# A nanobody against a YcfA family protein

A tyrosine sat on a strand of our target, a YcfA family protein from Gammaproteobacteria, offering a ring to lean on and a hydroxyl to hydrogen-bond with. Around it lay the site for a series of nanobody variants. Every structure and every effect on binding here was computed rather than measured.

The target: MARKIRELIQDLKEAGFYEISGGGKGSHRKFAHAKYAGAVTLSGRSGDDAKPYQEKQVKQAIETVKK

The starting nanobody: QVQLVESGGGLVQPGGSLRLSCAASGFSISSSSVVSLGWFRQAPGQGLEAVAAIDTSRGSIYYADSVKGRFTISRDNSKNTLYLQMNSLRAEDTAVYYCAAIIPDPDNPNYAKRYWGQGTLVTVSS

Backbone model:
Amino acid sequence: MARKIRELIQDLKEAGFYEISGGGKGSHRKFAHAKYAGAVTLSGRSGDDAKPYQEKQVKQAIETVKK
Amino acid sequence: QVQLVESGGGLVQPGGSLRLSCAASGFSISSSSVVSLGWFRQAPGQGLEAVAAIDTSRGSIYYADSVKGRFTISRDNSKNTLYLQMNSLRAEDTAVYYCAAIIPDPDNPNYAKRYWGQGTLVTVSS
């Protein structure tokens, strides 16, 4: 039922997000988009299960840029 | 070093027009490596919102619903400058407008980096 962090990252990339530098604290990764003012930050390794709040944040960010 | 400098803000009456400029230095806005160029704004007491953007990698242009038909994003490659033409201005367009670019990070070329200008204030008031 829970999705993996790598699946959330793929969803972001398919929606046009680009991984940006400056997220070098262990497993924190940041993603930006031309239509998105902030950055989406995901913690956890690619193979880890995503937490519910991470799934929600990614879904909301993608909905924001699809408008 | 990459730098974006906005200009053209000011006080204007409702229904008026302004053109914002964003002079880029340290990179070419026409480079095929540019990911995006765009404008964001932040109204008093509000969060930052996207206004218009050029996604150069996909060849698409975005406008927020609130500005469609009134604002036009464009660029002049010979002047290395991004523009935002704002027509039919309304009080709710009052904000600090920021130019932004996403380009490859010179220190980590496999990653992108987003750069911001300092902002230019637009006040729409009678």

Numbering ran sequentially along each chain, without an antibody scheme. The binder's CDR1 and CDR2 met that tyrosine, target Y18. CDR3 followed target E19 to S21 and, along with the framework, reached the target loop from A34 to G38. Each step made one or more swaps in the incumbent, the best binder so far.

## The target loop and the tyrosine

What R114M did to predicted binding was weaken it. This CDR3 arginine had hydrogen-bonded to the backbone of target H33, Y36, A37 and G38. A methionine side chain cannot donate such bonds, which may be why the variant could not be placed reliably.

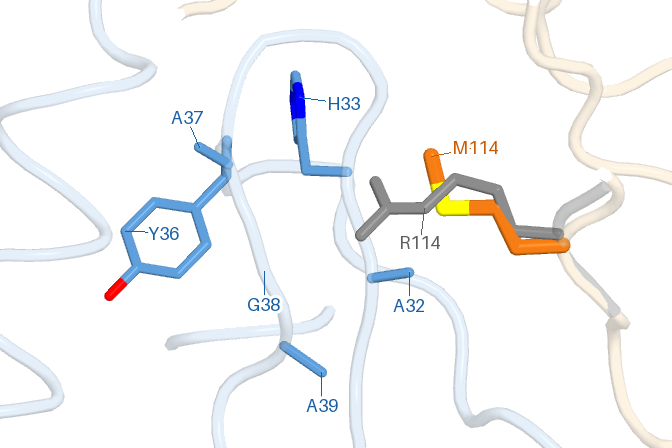
R114M beside target H33 and Y36 to G38, with the old side chain gray, the new one orange and target residues blue. Throughout, dashed lines are the polar contacts of just the one model drawn; the text follows the consensus of the predictions, so the two can differ.

Our model estimated that V35Y boosted binding. Both side chains rested against target Y18 from CDR1, but now binder D55 also hydrogen-bonded to that residue and binder I102 pressed against it. The larger side chain probably helped the loops close around the ring. This variant became the incumbent.

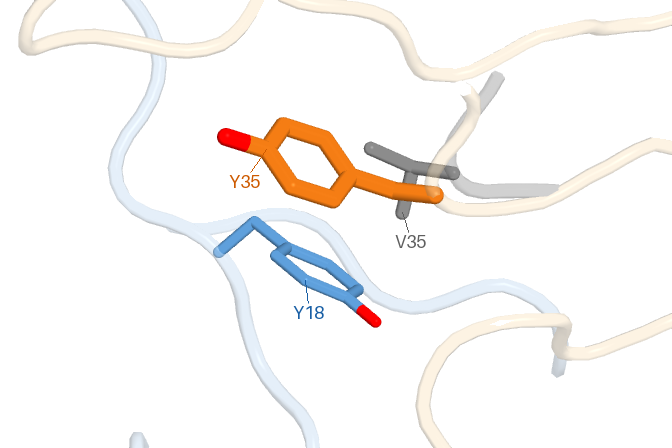
V35Y beside target Y18.

Per the model, binding after S36V, A112H and R114T moved sharply downward. In the incumbent, S36 touched target A34, A112 paired backbone to backbone with target E19 and S21, and R114 held the target loop. No dependable arrangement emerged, and the blame could not be divided.

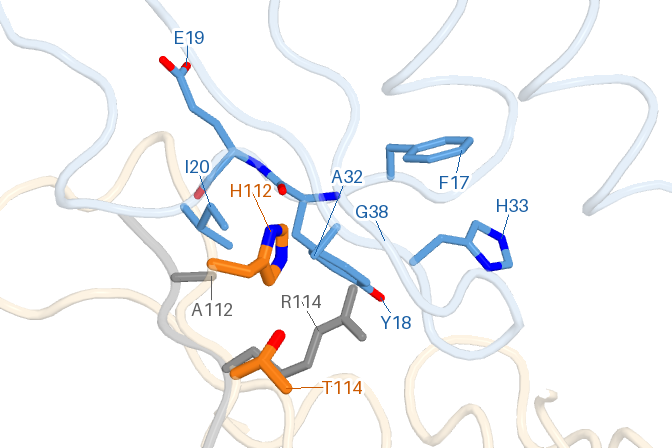
R114T and A112H laid onto the incumbent's pose, near target Y18 to I20, H33 and G38.

With R114L, binding was likely to be poorer. Leucine gave up the hydrogen bonds to the target loop and merely grazed target I20 and A32, while binder S36 and D55 lost their contacts. As with methionine, a greasy chain seemed a poor substitute for a donor facing backbone carbonyls.

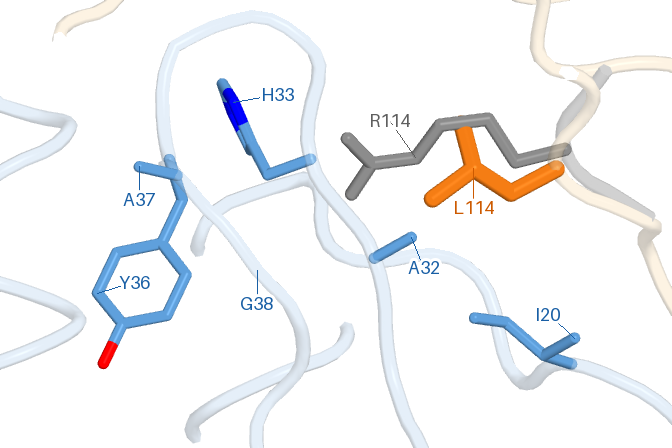
R114L among target I20, A32 and Y36 to G38.

## Along the target's strands

What S36T, S57Y and I102V did together was weaken predicted binding greatly. T36 touched target Y18 as well as A34, and Y57 traded a hydrogen bond to that tyrosine for packing. In CDR3, the shorter V102 lost isoleucine's hold on target Y18, A32 and H33. That loss was a plausible cause, though never isolated.

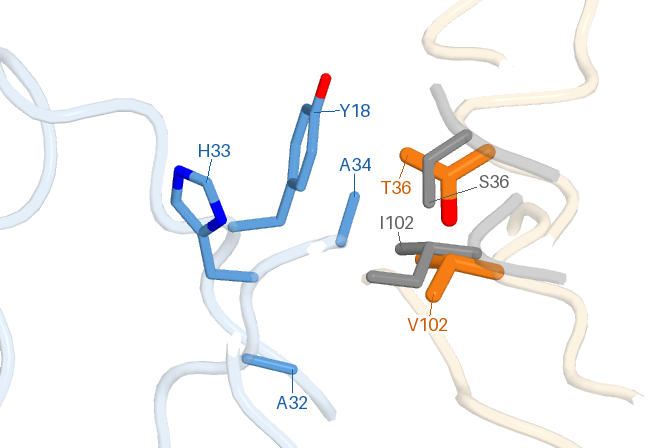
I102V and S36T near target Y18 and A32 to A34.

Our model estimated that A112L severely diminished binding. Leucine gained packing against target Y18 and I20 and kept the backbone pairing with target S21, but lost it with target E19. Binder R58, I102 and Y111 also lost contacts. The bulk apparently pried CDR3 out of position.

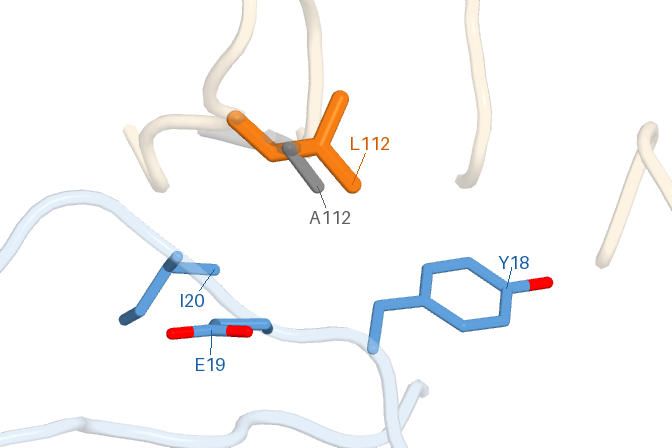
A112L against target Y18, E19 and I20.

Per the model, binding after A112Y moved steeply downward. Where alanine had paired with the target backbone, tyrosine left no trustworthy complex to inspect, again suggesting little room for a side chain.

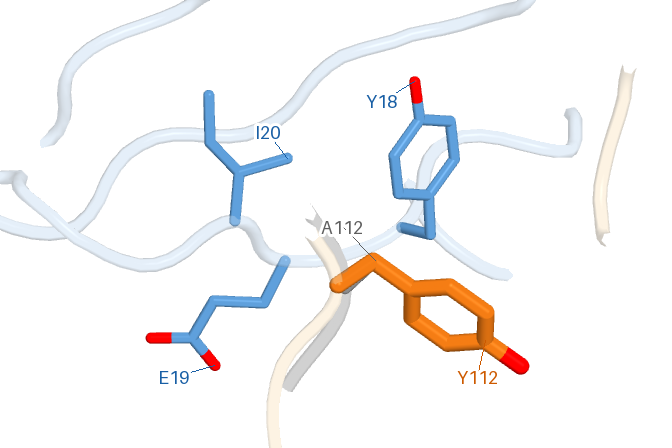
A112Y near target Y18, E19 and I20.

With R58I, I102Q and K113H, binding was expected to be far poorer. R58 had hydrogen-bonded to the backbone of target E14, I102 had nestled against target Y18, A32 and H33, and K113 had only brushed target I20. The variant's placement was uncertain. Burying a polar glutamine may have been costly, but the swaps were not separated.

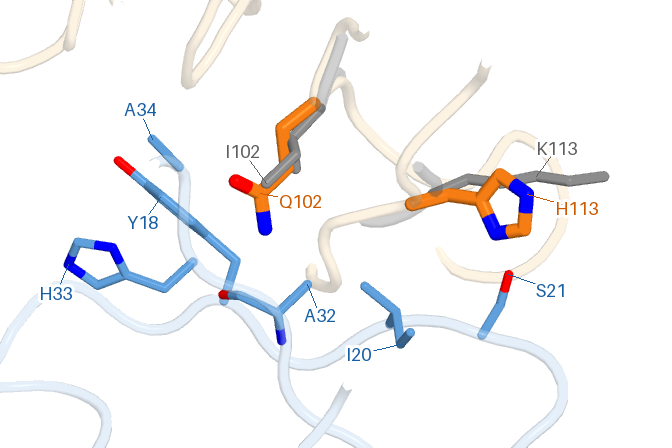
I102Q and K113H laid onto the incumbent's pose, near target Y18, I20, A32 and H33.

## CDR2 and the end of the target helix

What S57N did to predicted binding was leave it about as it was. Asparagine kept serine's hydrogen bond to target Y18, although binder S36 slipped off target A34. The incumbent stayed.

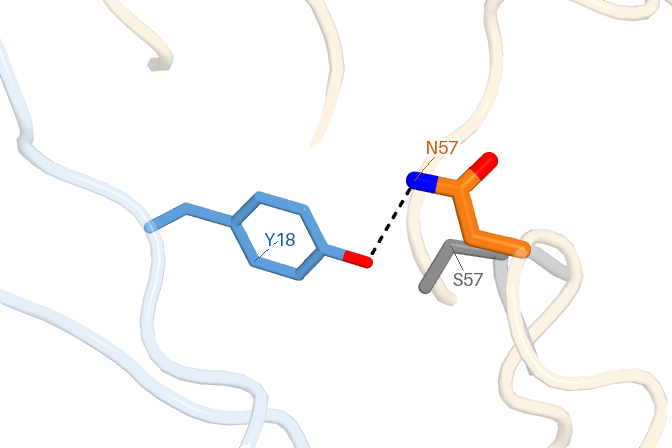
S57N beside target Y18.

Our model estimated that S57M hardly changed binding. Methionine replaced the hydrogen bond to target Y18 with packing, and binder S36 and A53 left target A34. Either way of meeting the tyrosine seemed acceptable, and serine remained.

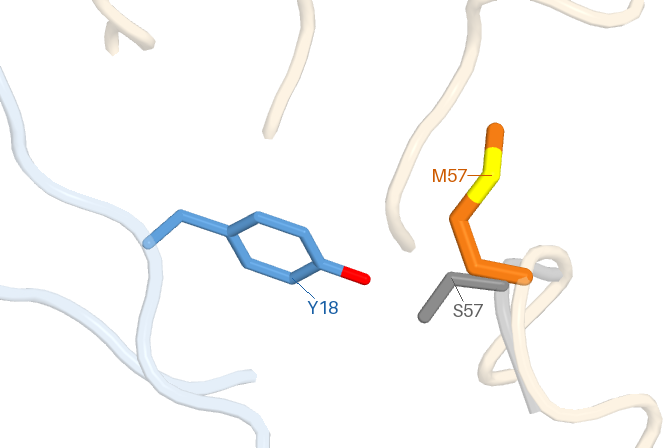
S57M beside target Y18.

Per the model, binding after R58D moved downward. Aspartate lost arginine's bond to the backbone of target E14, and binder D55 and S57 lost theirs to target Y18. Carbonyls exposed at the end of a helix generally favor a positive donor, so an acid was probably ill suited.

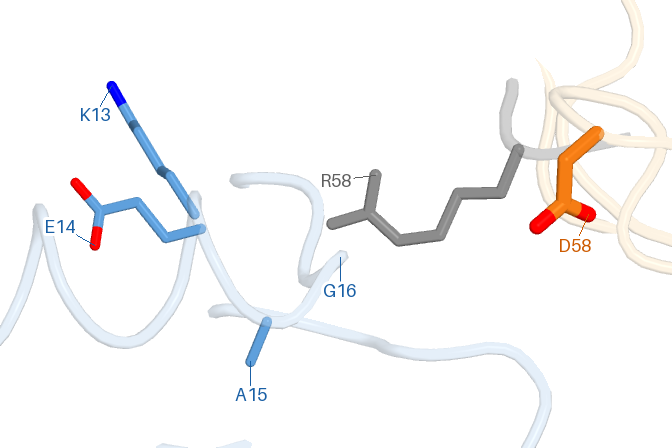
R58D near target K13 to G16.

If Y35K, R58D and A112L were combined, binding was likely to be much poorer in the model. K35 still lay against target Y18, but D58 made no lasting contact and L112 again lost the pairing with target E19. Binder D55, S57 and I102 all let go of target Y18. R58D and A112L had each hurt alone, so lysine's share remained unknown.

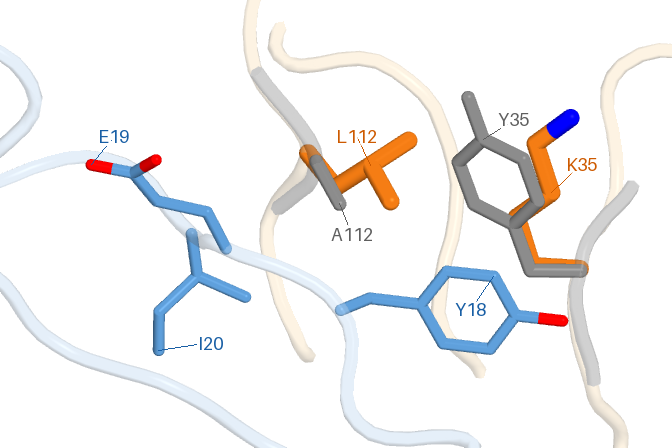
A112L and Y35K near target Y18, E19 and I20.

## CDR3 and its neighboring loops

What Y111L did to predicted binding was strengthen it. Leucine lay against target E19, I20 and S21, just as tyrosine had, so the contacts did not explain the gain. Perhaps the smaller aliphatic chain fitted more comfortably. The new incumbent carried V35Y and Y111L.

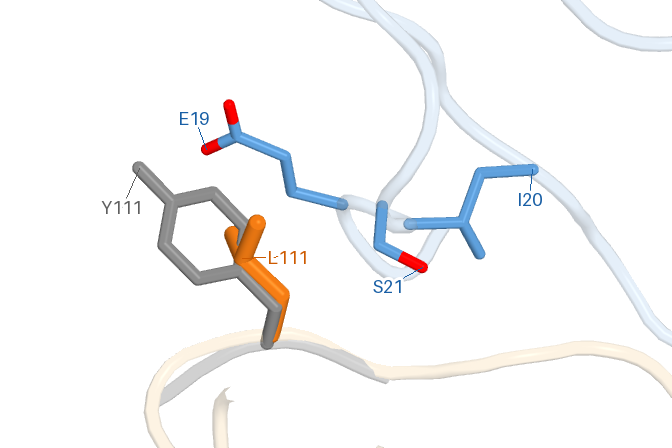
Y111L against target E19, I20 and S21.

Our model estimated that N110R left binding essentially unchanged. Neither side chain engaged the target consistently, and asparagine stayed in the incumbent.

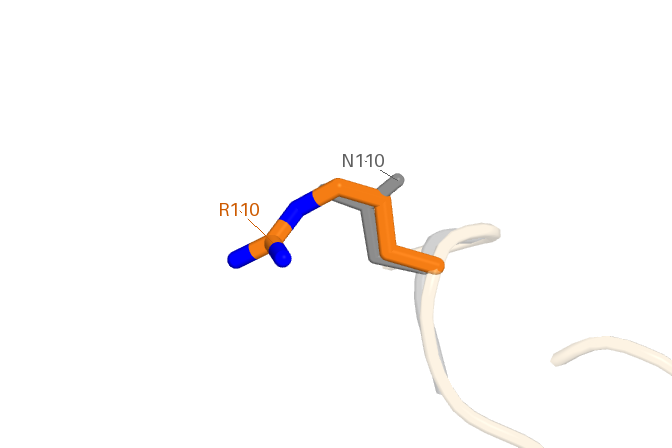
N110R, with no target residue close enough to be drawn.

Per the model, binding after Y35R moved neither up nor down appreciably. Arginine leaned on target Y18 as tyrosine had, perhaps because both offer reach and a flat face, which valine lacks. Binder Y35 was retained.

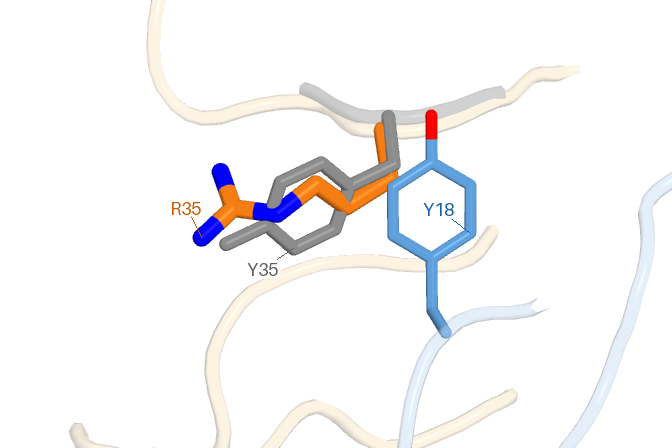
Y35R beside target Y18.

With S36G, I102L and L111I, binding was expected to be far poorer. The old residues had touched target A34, the patch around target Y18 and H33, and target E19 to S21, respectively. The variant found no convincing fit. Altered branching or glycine's flexibility might have mattered, but no swap could be singled out.

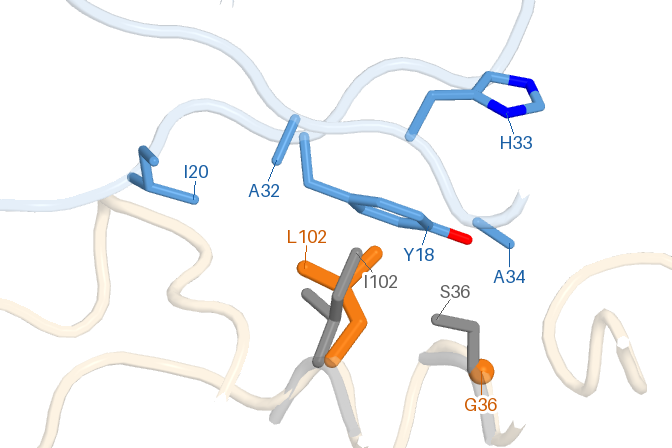
I102L and S36G laid onto the incumbent's pose, near target Y18 and A32 to A34.

What S36A, S57R and N110R did to predicted binding was strengthen it. A36 stayed against target A34, R57 exchanged a hydrogen bond for packing on target Y18, and R110 still had no stable partner. Binder F40 gained contact with target K35, while binder R58 bonded to the backbone of target K13 and touched target G16. N110R alone had been neutral, but the credit belonged to the set, and all three swaps entered the incumbent.

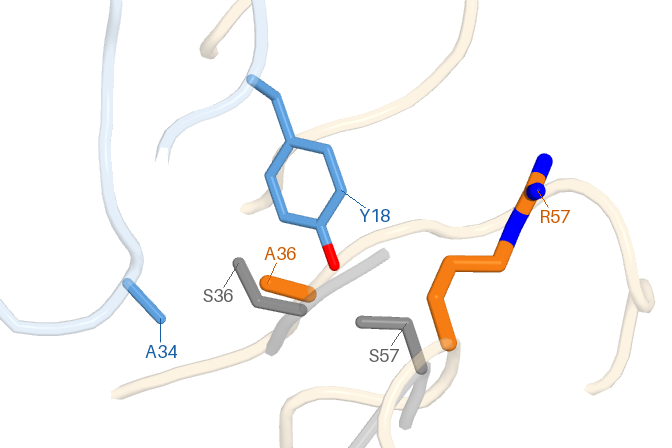
S57R and S36A near target Y18 and A34.

Our model estimated that L37I made little difference to binding. Neither CDR1 side chain held on to the target, and binder F40 lost its contact with target K35 at no evident cost. Leucine stayed.

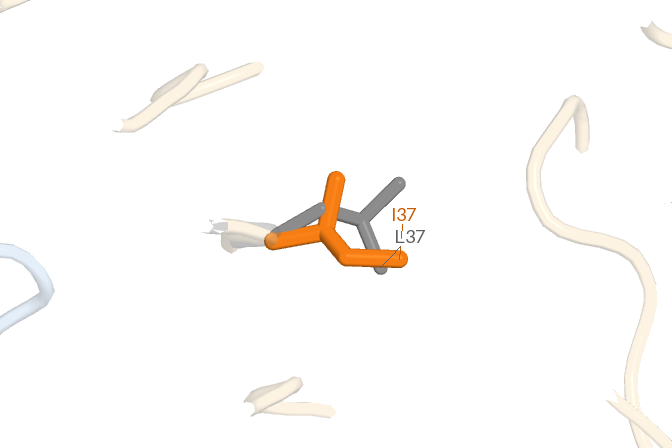
L37I, with no target residue near enough to be drawn.

## The whole interface

The best design overall carried V35Y, S36A, S57R, N110R and Y111L. Its predicted binding was far better than the start's, and its interface was modelled with moderate confidence.

Its sequence: QVQLVESGGGLVQPGGSLRLSCAASGFSISSSSVYALGWFRQAPGQGLEAVAAIDTRRGSIYYADSVKGRFTISRDNSKNTLYLQMNSLRAEDTAVYYCAAIIPDPDNPRLAKRYWGQGTLVTVSS

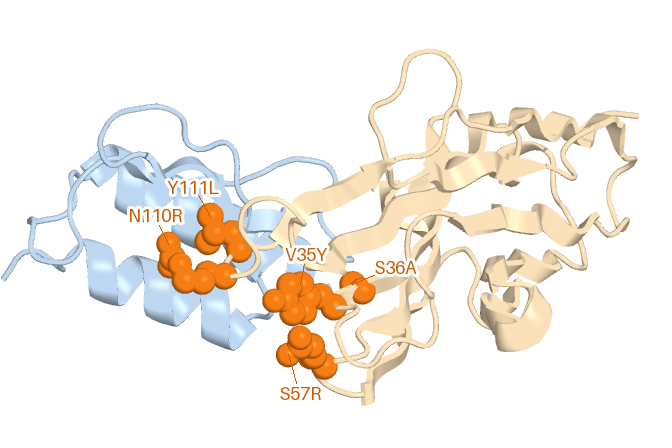
The final complex, with the target pale blue, the binder pale orange and side chains that differ from the start as orange spheres.

So what did this target want from a binder? Around target Y18, the predictions favored a large, flat-faced side chain at binder position 35, either tyrosine or arginine, with binder D55 and I102 alongside. Position 57 accepted hydrogen bonding or packing. Isoleucine at 102 and serine or alanine at 36 looked safest, though those positions changed only in combinations.

Along target E19 to S21, the predictions favored leucine over tyrosine at binder 111, and a small alanine at 112 that let the backbones pair. They also favored arginines aimed at the target's backbone, R114 at the loop and R58 at the helix end, while the untested framework residues F40, L48 and A50 covered the loop. The things to avoid, by these predictions, were bulk at 112, an acid at 58 and a hydrophobic replacement for R114.